Researcher: The target is a carrier domain-containing protein from Psychrobacter: MTHEKIMKLVANTIEETFMVDATEVTRDTVAIDISGWDSLSHTILLSNIEDQLDQTLDLEELDFKNVGDLVDFIIKQVNSSL

The starting nanobody, numbered sequentially, is: QVQLVESGGGSVQPGESLRLSCQASGRDISGLILAWYRQAPGKQRELVARILFNGRTRYGDSAWGRFTISRDNTRNTVYLQMTSLNVEDTAVYYCNGILPLDPGPMTLKTYWGRGTQVTVSS

Co-folded model of the target and the binder:
């Protein structure tokens, strides 16, 4: 999957999880900008992304600063399985 | 610091059932993602089941509806109920915990148990 497709998937999942407008989600978006995104709901978001991908993500020790880092992580996980 | 200790493994015959337990210490599990993984000889570790703090579950392909993950927050324990076991289920089963960390809501810390052996043989 391309960066554009993964970015759109992530943005749509953020919209569904937190009830925000997906078109306002960018690579620079941080969790504090989005109401309801905390450490616990972050794990719900990751599970929702896994559902949309139909693929389990390897949730090792992760330290993402923004949505862009999350997108890059997913791309790496998806591409290594190809 | 979280410590996870598995129990309930052993040798069984095909078609039998086992219940694995994982006791957590050092932290209340109510805020953790808990999971069971397994690794058979010569194979990569694979997800068997995962349960979120809100009770939502996800199962790996190998479970086929035969396995059920559950959590008991009052006993600080996560379970894996396995039924209709077959030889292909022979593996070391590991308890896994994932802790969301403050102050970075996108930061996760992972903990592993030592594993418990399950052997299914005729």
């Amino acid at each position: 999957m391309t960066h554009e497709k993964i970015m759109k998937l992530v943005a749509n999942t953020i919209e569904e999880t937190f009830m925000v407008d997906a078109t306002e989600v960018t690579r620079d978006t941080v969790a504090i900008d989005i109401s309801g995104w905390d450490s616990l709901s972050h794990t719900i978001l990751l599970s929702n992304i896994e559902d949309q991908l139909d693929q389990t993500l390897d949730l090792e020790e992760l330290d993402f600063k923004n949505v862009g880092d999350l997108v890059d992580f997913i791309i790496k996980q998806v591409n290594s399985s190809l | 610091q979280v410590q996870l200790v598995e129990s309930g493994g052993g040798s069984v015959q095909p078609g039998e059932s086992l219940r694995l337990s994982c006791q957590a210490s050092g932290r209340d599990i109510s805020g953790l993602i808990l999971a069971w993984y397994r690794q058979a000889p010569g194979k990569q570790r694979e997800l068997v089941a995962r349960i979120l703090f809100n009770g939502r579950t996800r199962y790996g392909d190998s479970a086929w509806g035969r396995f059920t993950i559950s959590r008991d927050n009052t006993r600080n324990t996560v379970y894996l109920q396995m039924t209709s076991l077959n030889v292909e289920d022979t593996a070391v089963y590991y308890c896994n915990g994932i802790l969301p960390l403050d102050p970075g809501p996108m930061t996760l810390k992972t903990y592993w148990g030592r594993g418990t052996q399950v052997t299914v043989s005729s």

Modeller: All structures and binding effects here are computational predictions, not measurements.

Researcher: What do the nanobody replacements I33V, P105G and T110A do?

Modeller: The starting design has no reliable pose, so the old contacts are unknown. Predicted binding is stronger, and this variant becomes the current lead. In CDR1, V33 rests on target T43; in CDR3, A110 meets target E60 and E61, while G105 grazes the W37 region. Smaller residues may fit more easily, though none can be credited alone.

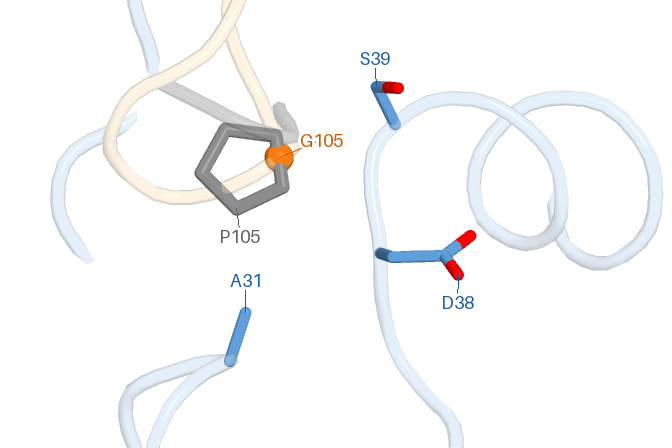
P105G, with the old side chain gray, the new orange, and target A31, D38 and S39 blue. Each close-up shows one of several predicted models, with close polar atoms joined by dashes; the description keeps to bonds found in a majority of the models.

Researcher: What about F53P, D102Q and K109R?

Modeller: F53 in CDR2 lies against target L40 and I44; in CDR3, D102 brushes target S39 and K109 pairs with E61. The variant ranks about the same, so the lead stays. P53 retains L40, Q102 skims D38 and S39, and R109 keeps the salt bridge, which may explain the similarity.

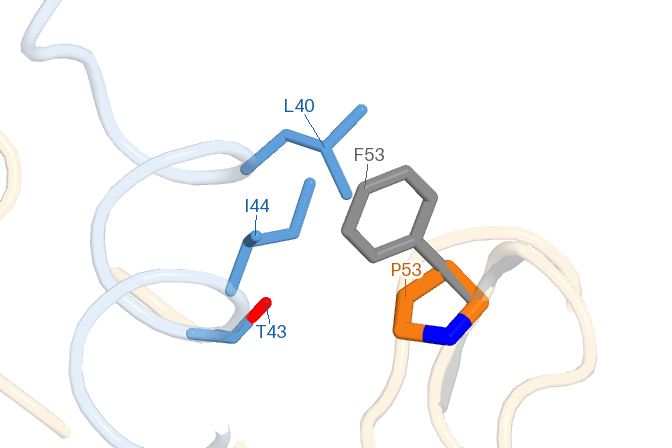
F53P beside target L40, T43 and I44.

Researcher: And F53P with L108I?

Modeller: F53 covers target L40 and I44, while CDR3's L108 packs against target L62 and shares a backbone hydrogen bond with it. Predicted binding is weaker, with no dependable pose. Isoleucine branches near the backbone and might disturb that pairing, though P53 could contribute.

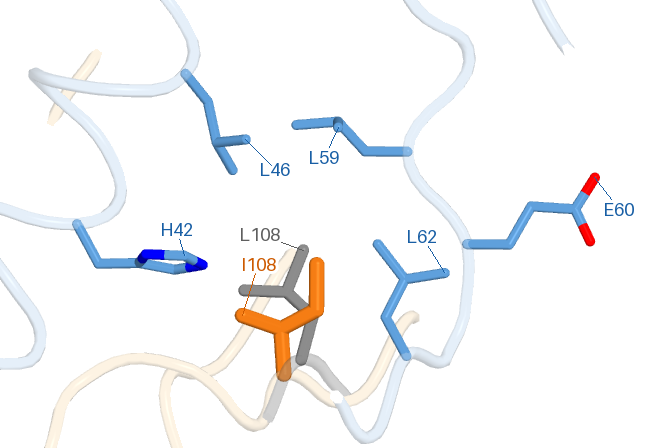
L108I near target H42, L59 and L62.

Researcher: How do R56Y, D102E and G105D fare?

Modeller: R56 in CDR2 hydrogen-bonds to target S47 and N48 and forms a salt bridge with D51; D102 and G105 make only glancing contact. The variant ranks worse and cannot be placed reliably. Losing a positive charge and adding a negative one probably suits this acidic surface poorly.

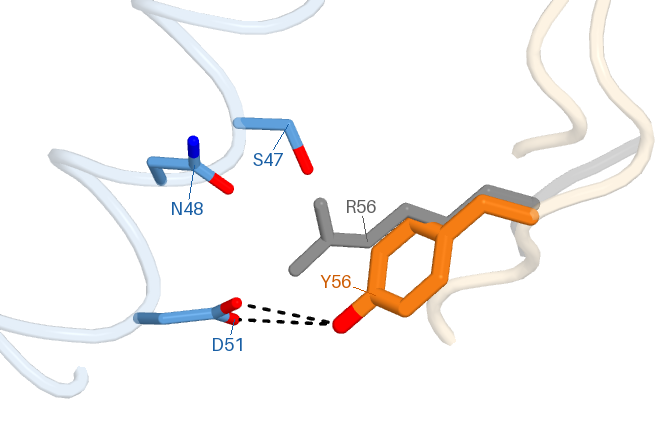
R56Y with target S47, N48 and D51.

Researcher: What happens with R50K, R56W, D102S and G104Q?

Modeller: CDR2's R50 pairs with target E50, hydrogen-bonds to the L57 backbone and leans on L59. R56 engages target S47, N48 and D51, while D102 and G104 graze S39 and A31. The modelled interaction gets weaker, leaving the new contacts uncertain. Lysine and tryptophan may not reproduce the arginines' hydrogen bonding.

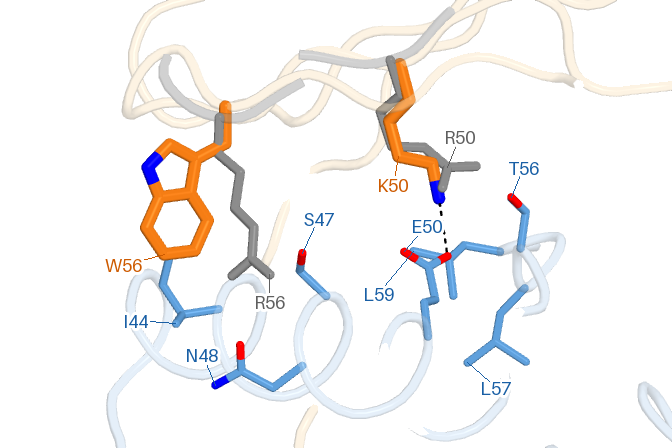
R50K and R56W near target S47, N48, E50 and L57.

Researcher: And F53G, I98T, G105H and L108P?

Modeller: F53 contacts target L40 and I44, CDR3's I98 contacts L59 and E60, G105 skirts S39, and L108 pairs with L62. Predicted binding is far weaker, without a trustworthy pose. Proline lacks a backbone NH and could disrupt the pairing, while glycine and threonine offer less hydrophobic surface.

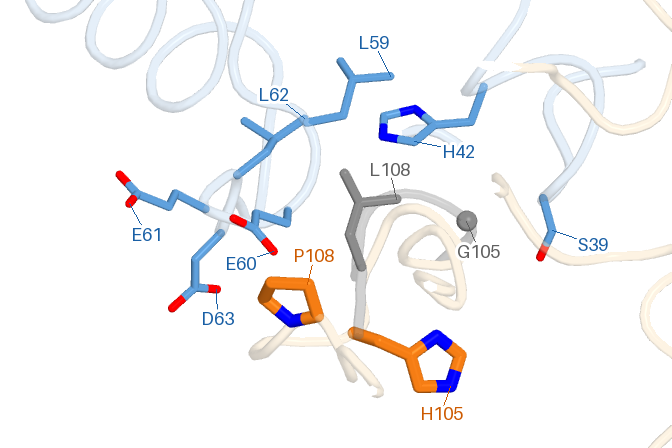
L108P and G105H near target S39, H42 and L62.

Researcher: What of G104Y, K109R and A110H?

Modeller: G104 brushes target A31, K109 pairs with E61, and A110 sits against E60 and E61. These replacements are predicted to diminish binding, and the pose is unresolved. K109R appeared in a neutral variant, so crowding by the new rings seems likelier.

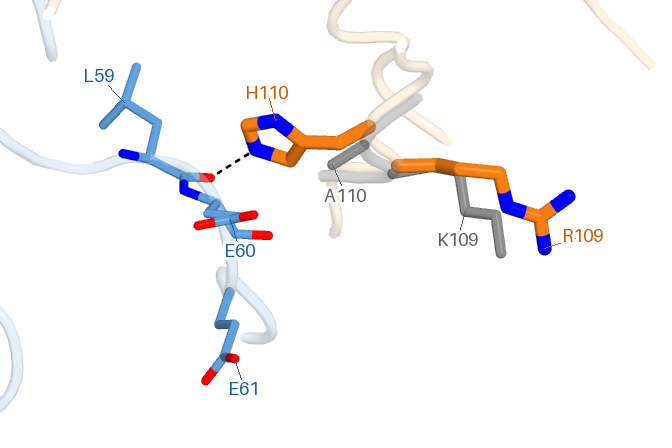
A110H and K109R beside target L59, E60 and E61.

Researcher: How about R50L with L108R?

Modeller: R50 holds target E50, L57 and L59, and L108 lies along L62. This variant ranks far worse and has no clear placement. Plausibly, it both loses a salt bridge and pushes a charge into a hydrophobic spot.

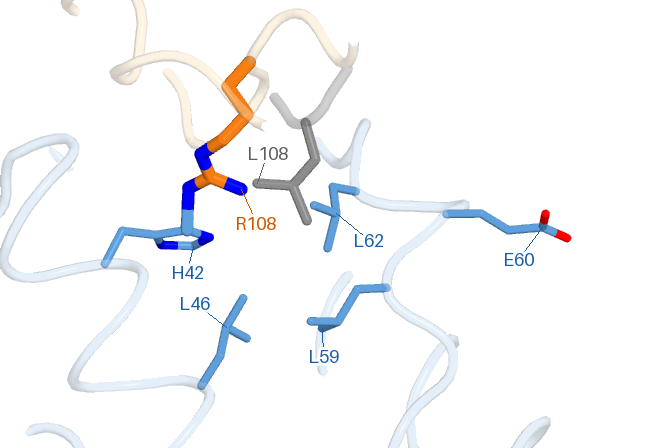
L108R near target L46, L59 and L62.

Researcher: What do G31N, F53P, P100V and D102Q do?

Modeller: CDR1's G31 grazes target L40, and F53 covers L40 and I44. In CDR3, P100 rests on target S39 and T43, and D102 brushes S39. The set is predicted to boost binding and becomes the current lead. N31 still only grazes L40, but P53 packs against L40 and T43, V100 against S39 and H42, and Q102 against D38. Binder T107 loses its packing on target D63. Neutral glutamine may suit acidic D38, although F53P and D102Q brought no gain in an earlier combination, hinting that V100 or N31 matters.

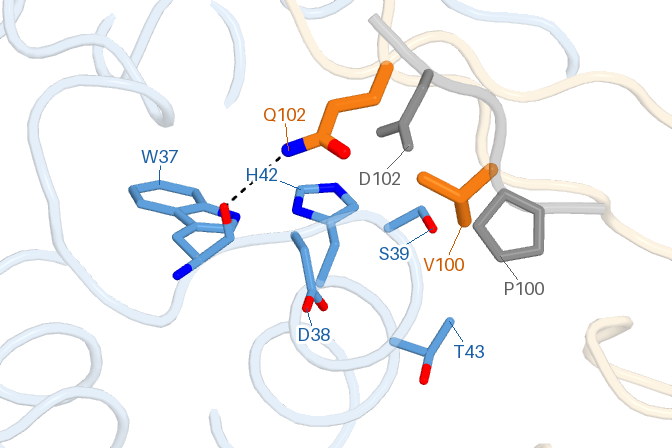
P100V and D102Q with target D38, S39, H42 and T43.

Researcher: And R56G with Q102R?

Modeller: R56 hydrogen-bonds to target S47 and N48, and Q102 lies against D38. Predicted binding is weaker. G56 makes no lasting contact and R102 hardly reaches D38, suggesting that an opposite charge nearby cannot make up for the lost contacts.

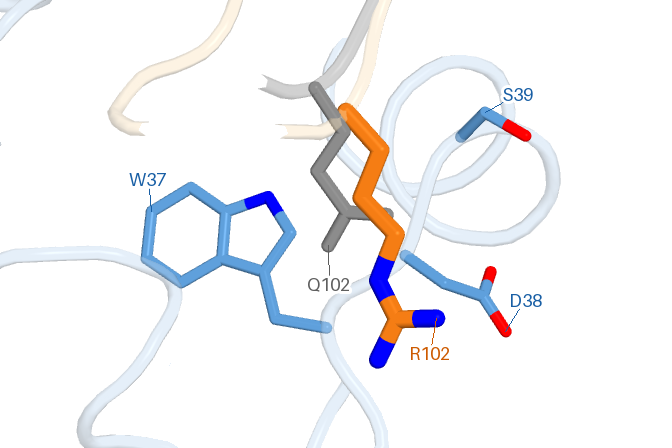
Q102R beside target W37, D38 and S39.

Researcher: What about P53I, R56S, Q102Y and T107R?

Modeller: P53 meets target L40 and T43, R56 bonds to S47 and N48, Q102 touches D38, and CDR3's T107 hydrogen-bonds to D63. The modelled interaction gets much weaker, with no credible pose. Serine may be too short to replace arginine, and the larger CDR3 residues may fit badly.

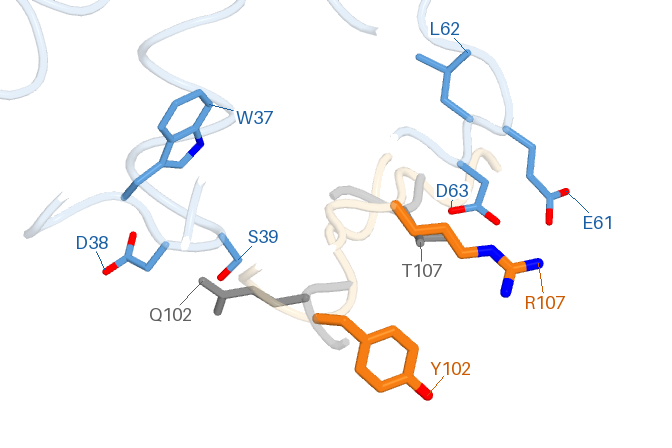
T107R and Q102Y near target W37, D38 and D63.

Researcher: How do P103G and G104E fare?

Modeller: Neither CDR3 residue touches the target consistently. The variant ranks far better and becomes the current lead. G103 still lacks steady contact, E104 just brushes target V30, I32 and K65, and binder M106 stops packing against target A31 and F64. These contacts don't explain the gain; a changed loop shape or attraction to K65 is possible.

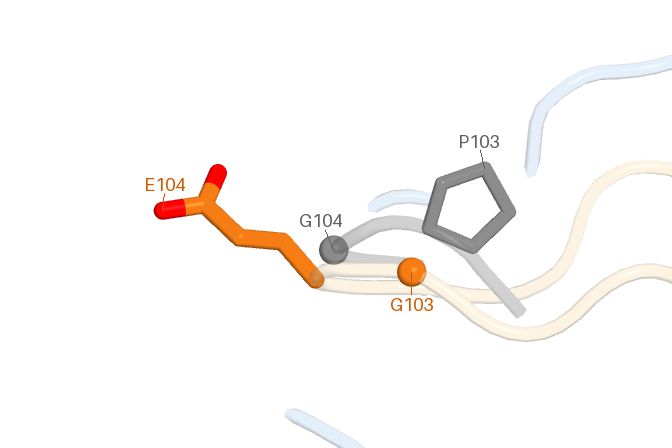
G104E and P103G, with no target residue close enough to draw.

Researcher: And R50V, R56H, R58N and L108V?

Modeller: The CDR2 arginines form salt bridges with target E50 and D51, R58 also hydrogen-bonding to S47. L108 nestles against target L59 and F64 while pairing with the L62 backbone. Predicted binding is far weaker, and the pose is uncertain. Stripping the positive cluster is a likely cause, perhaps compounded by the shorter valine at 108.

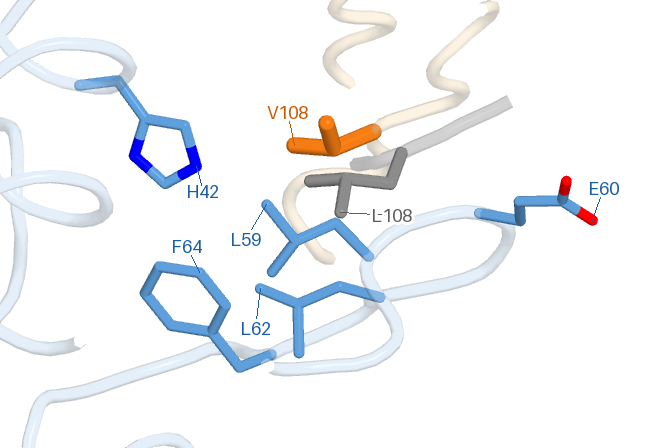
L108V near target L59, L62 and F64.

Researcher: What happens with R50P, R56K and Y59V?

Modeller: All lie in CDR2: R50 pairs with target E50, R56 with D51, and Y59 skims T56. The variant ranks far worse, with no convincing placement. Proline removes a charge and might distort the binder's strand, while lysine may preserve only some of R56's bonds.

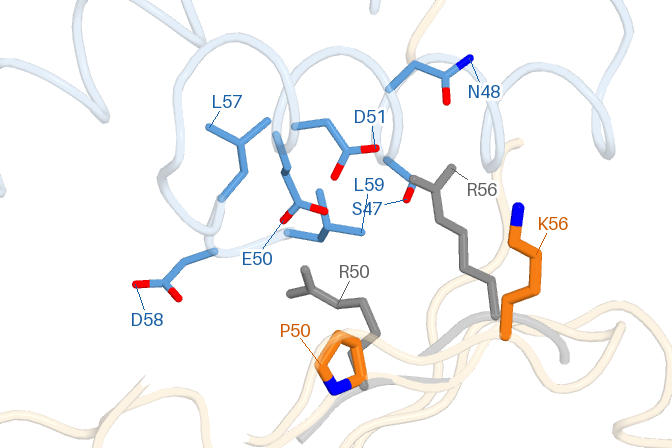
R50P and R56K, laid onto the earlier design's pose, near target S47, E50, D51 and L57.

Researcher: What of N31S, P53I, Y59I and I98V?

Modeller: N31 now packs against target L40, P53 against L40 and T43, and I98 against L59; Y59 grazes target T56. The modelled interaction gets weaker. S31 and I59 lack steady contacts, I53 keeps only L40, and V98 scarcely reaches L59. Binder R56 and R58 each lose a contact with target S47, and A110 its packing on E61. Small losses probably add up.

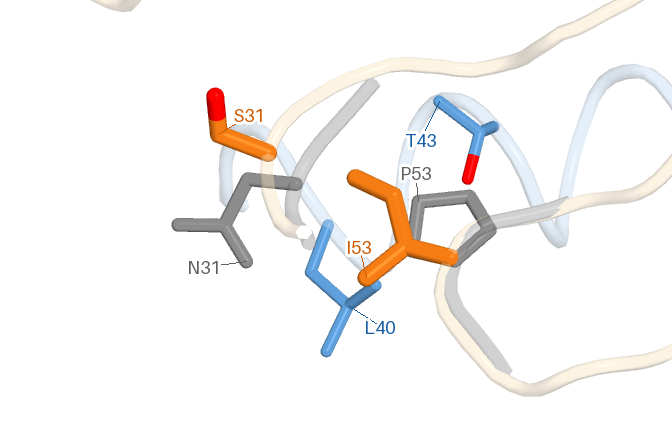
P53I and N31S beside target L40 and T43.

Researcher: And V100P with A110S?

Modeller: V100 sits on target S39 and H42, while A110 packs against E61 and hydrogen-bonds to it through the backbone. Predicted binding is much weaker. P100 trades H42 for T43, and S110 keeps the packing without the hydrogen bond. Binder K109 gains a salt bridge with target E61, but R58 loses a hydrogen bond to S47. Reaching H42 may matter, though the two replacements cannot be separated.

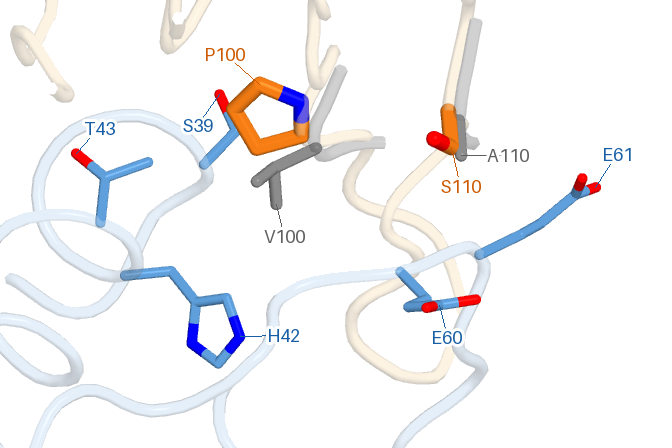
V100P and A110S with target S39, H42, T43 and E61.

Researcher: Which design ranks best overall?

Modeller: The current lead, carrying G31N, I33V, F53P, P100V, D102Q, P103G, G104E, P105G and T110A. It ranks far better than the start and has a confidently predicted interface: QVQLVESGGGSVQPGESLRLSCQASGRDISNLVLAWYRQAPGKQRELVARILPNGRTRYGDSAWGRFTISRDNTRNTVYLQMTSLNVEDTAVYYCNGILVLQGEGMTLKAYWGRGTQVTVSS

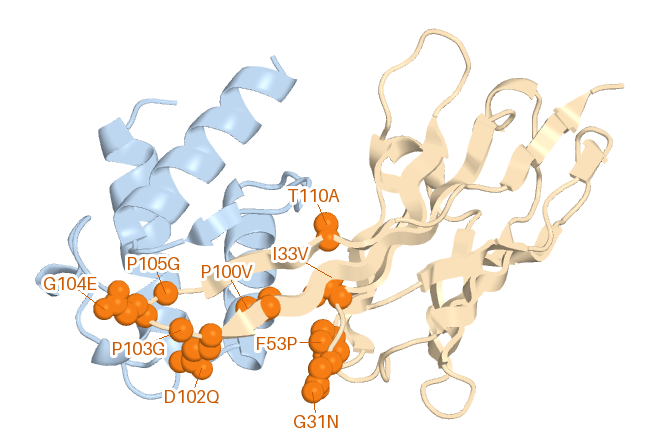
The final complex, target pale blue and binder pale orange, with side chains that differ from the start as orange spheres.

Researcher: What does this target want from a binder?

Modeller: The predictions favor arginines at binder positions 50, 56 and 58, supplying charge and hydrogen bonds to target S47, N48, E50 and D51. They also favor backbone pairing of binder M106 and L108 with target F64 and L62, supported by hydrophobic I98 and L108 on target L59, polar T107 at D63 and small A110 at E61.

Compact binder residues N31, V33, P53 and V100 cover the target helix from S39 to T43, and neutral Q102 meets W37 and D38. Glycines at binder 103 and 105 flanking E104 are favored too, for unclear reasons.

The predictions argue against replacing the arginines or L108, trimming hydrophobic contacts, and adding bulk at 107 or 110. Because every variant combines replacements, each single-position preference remains an inference.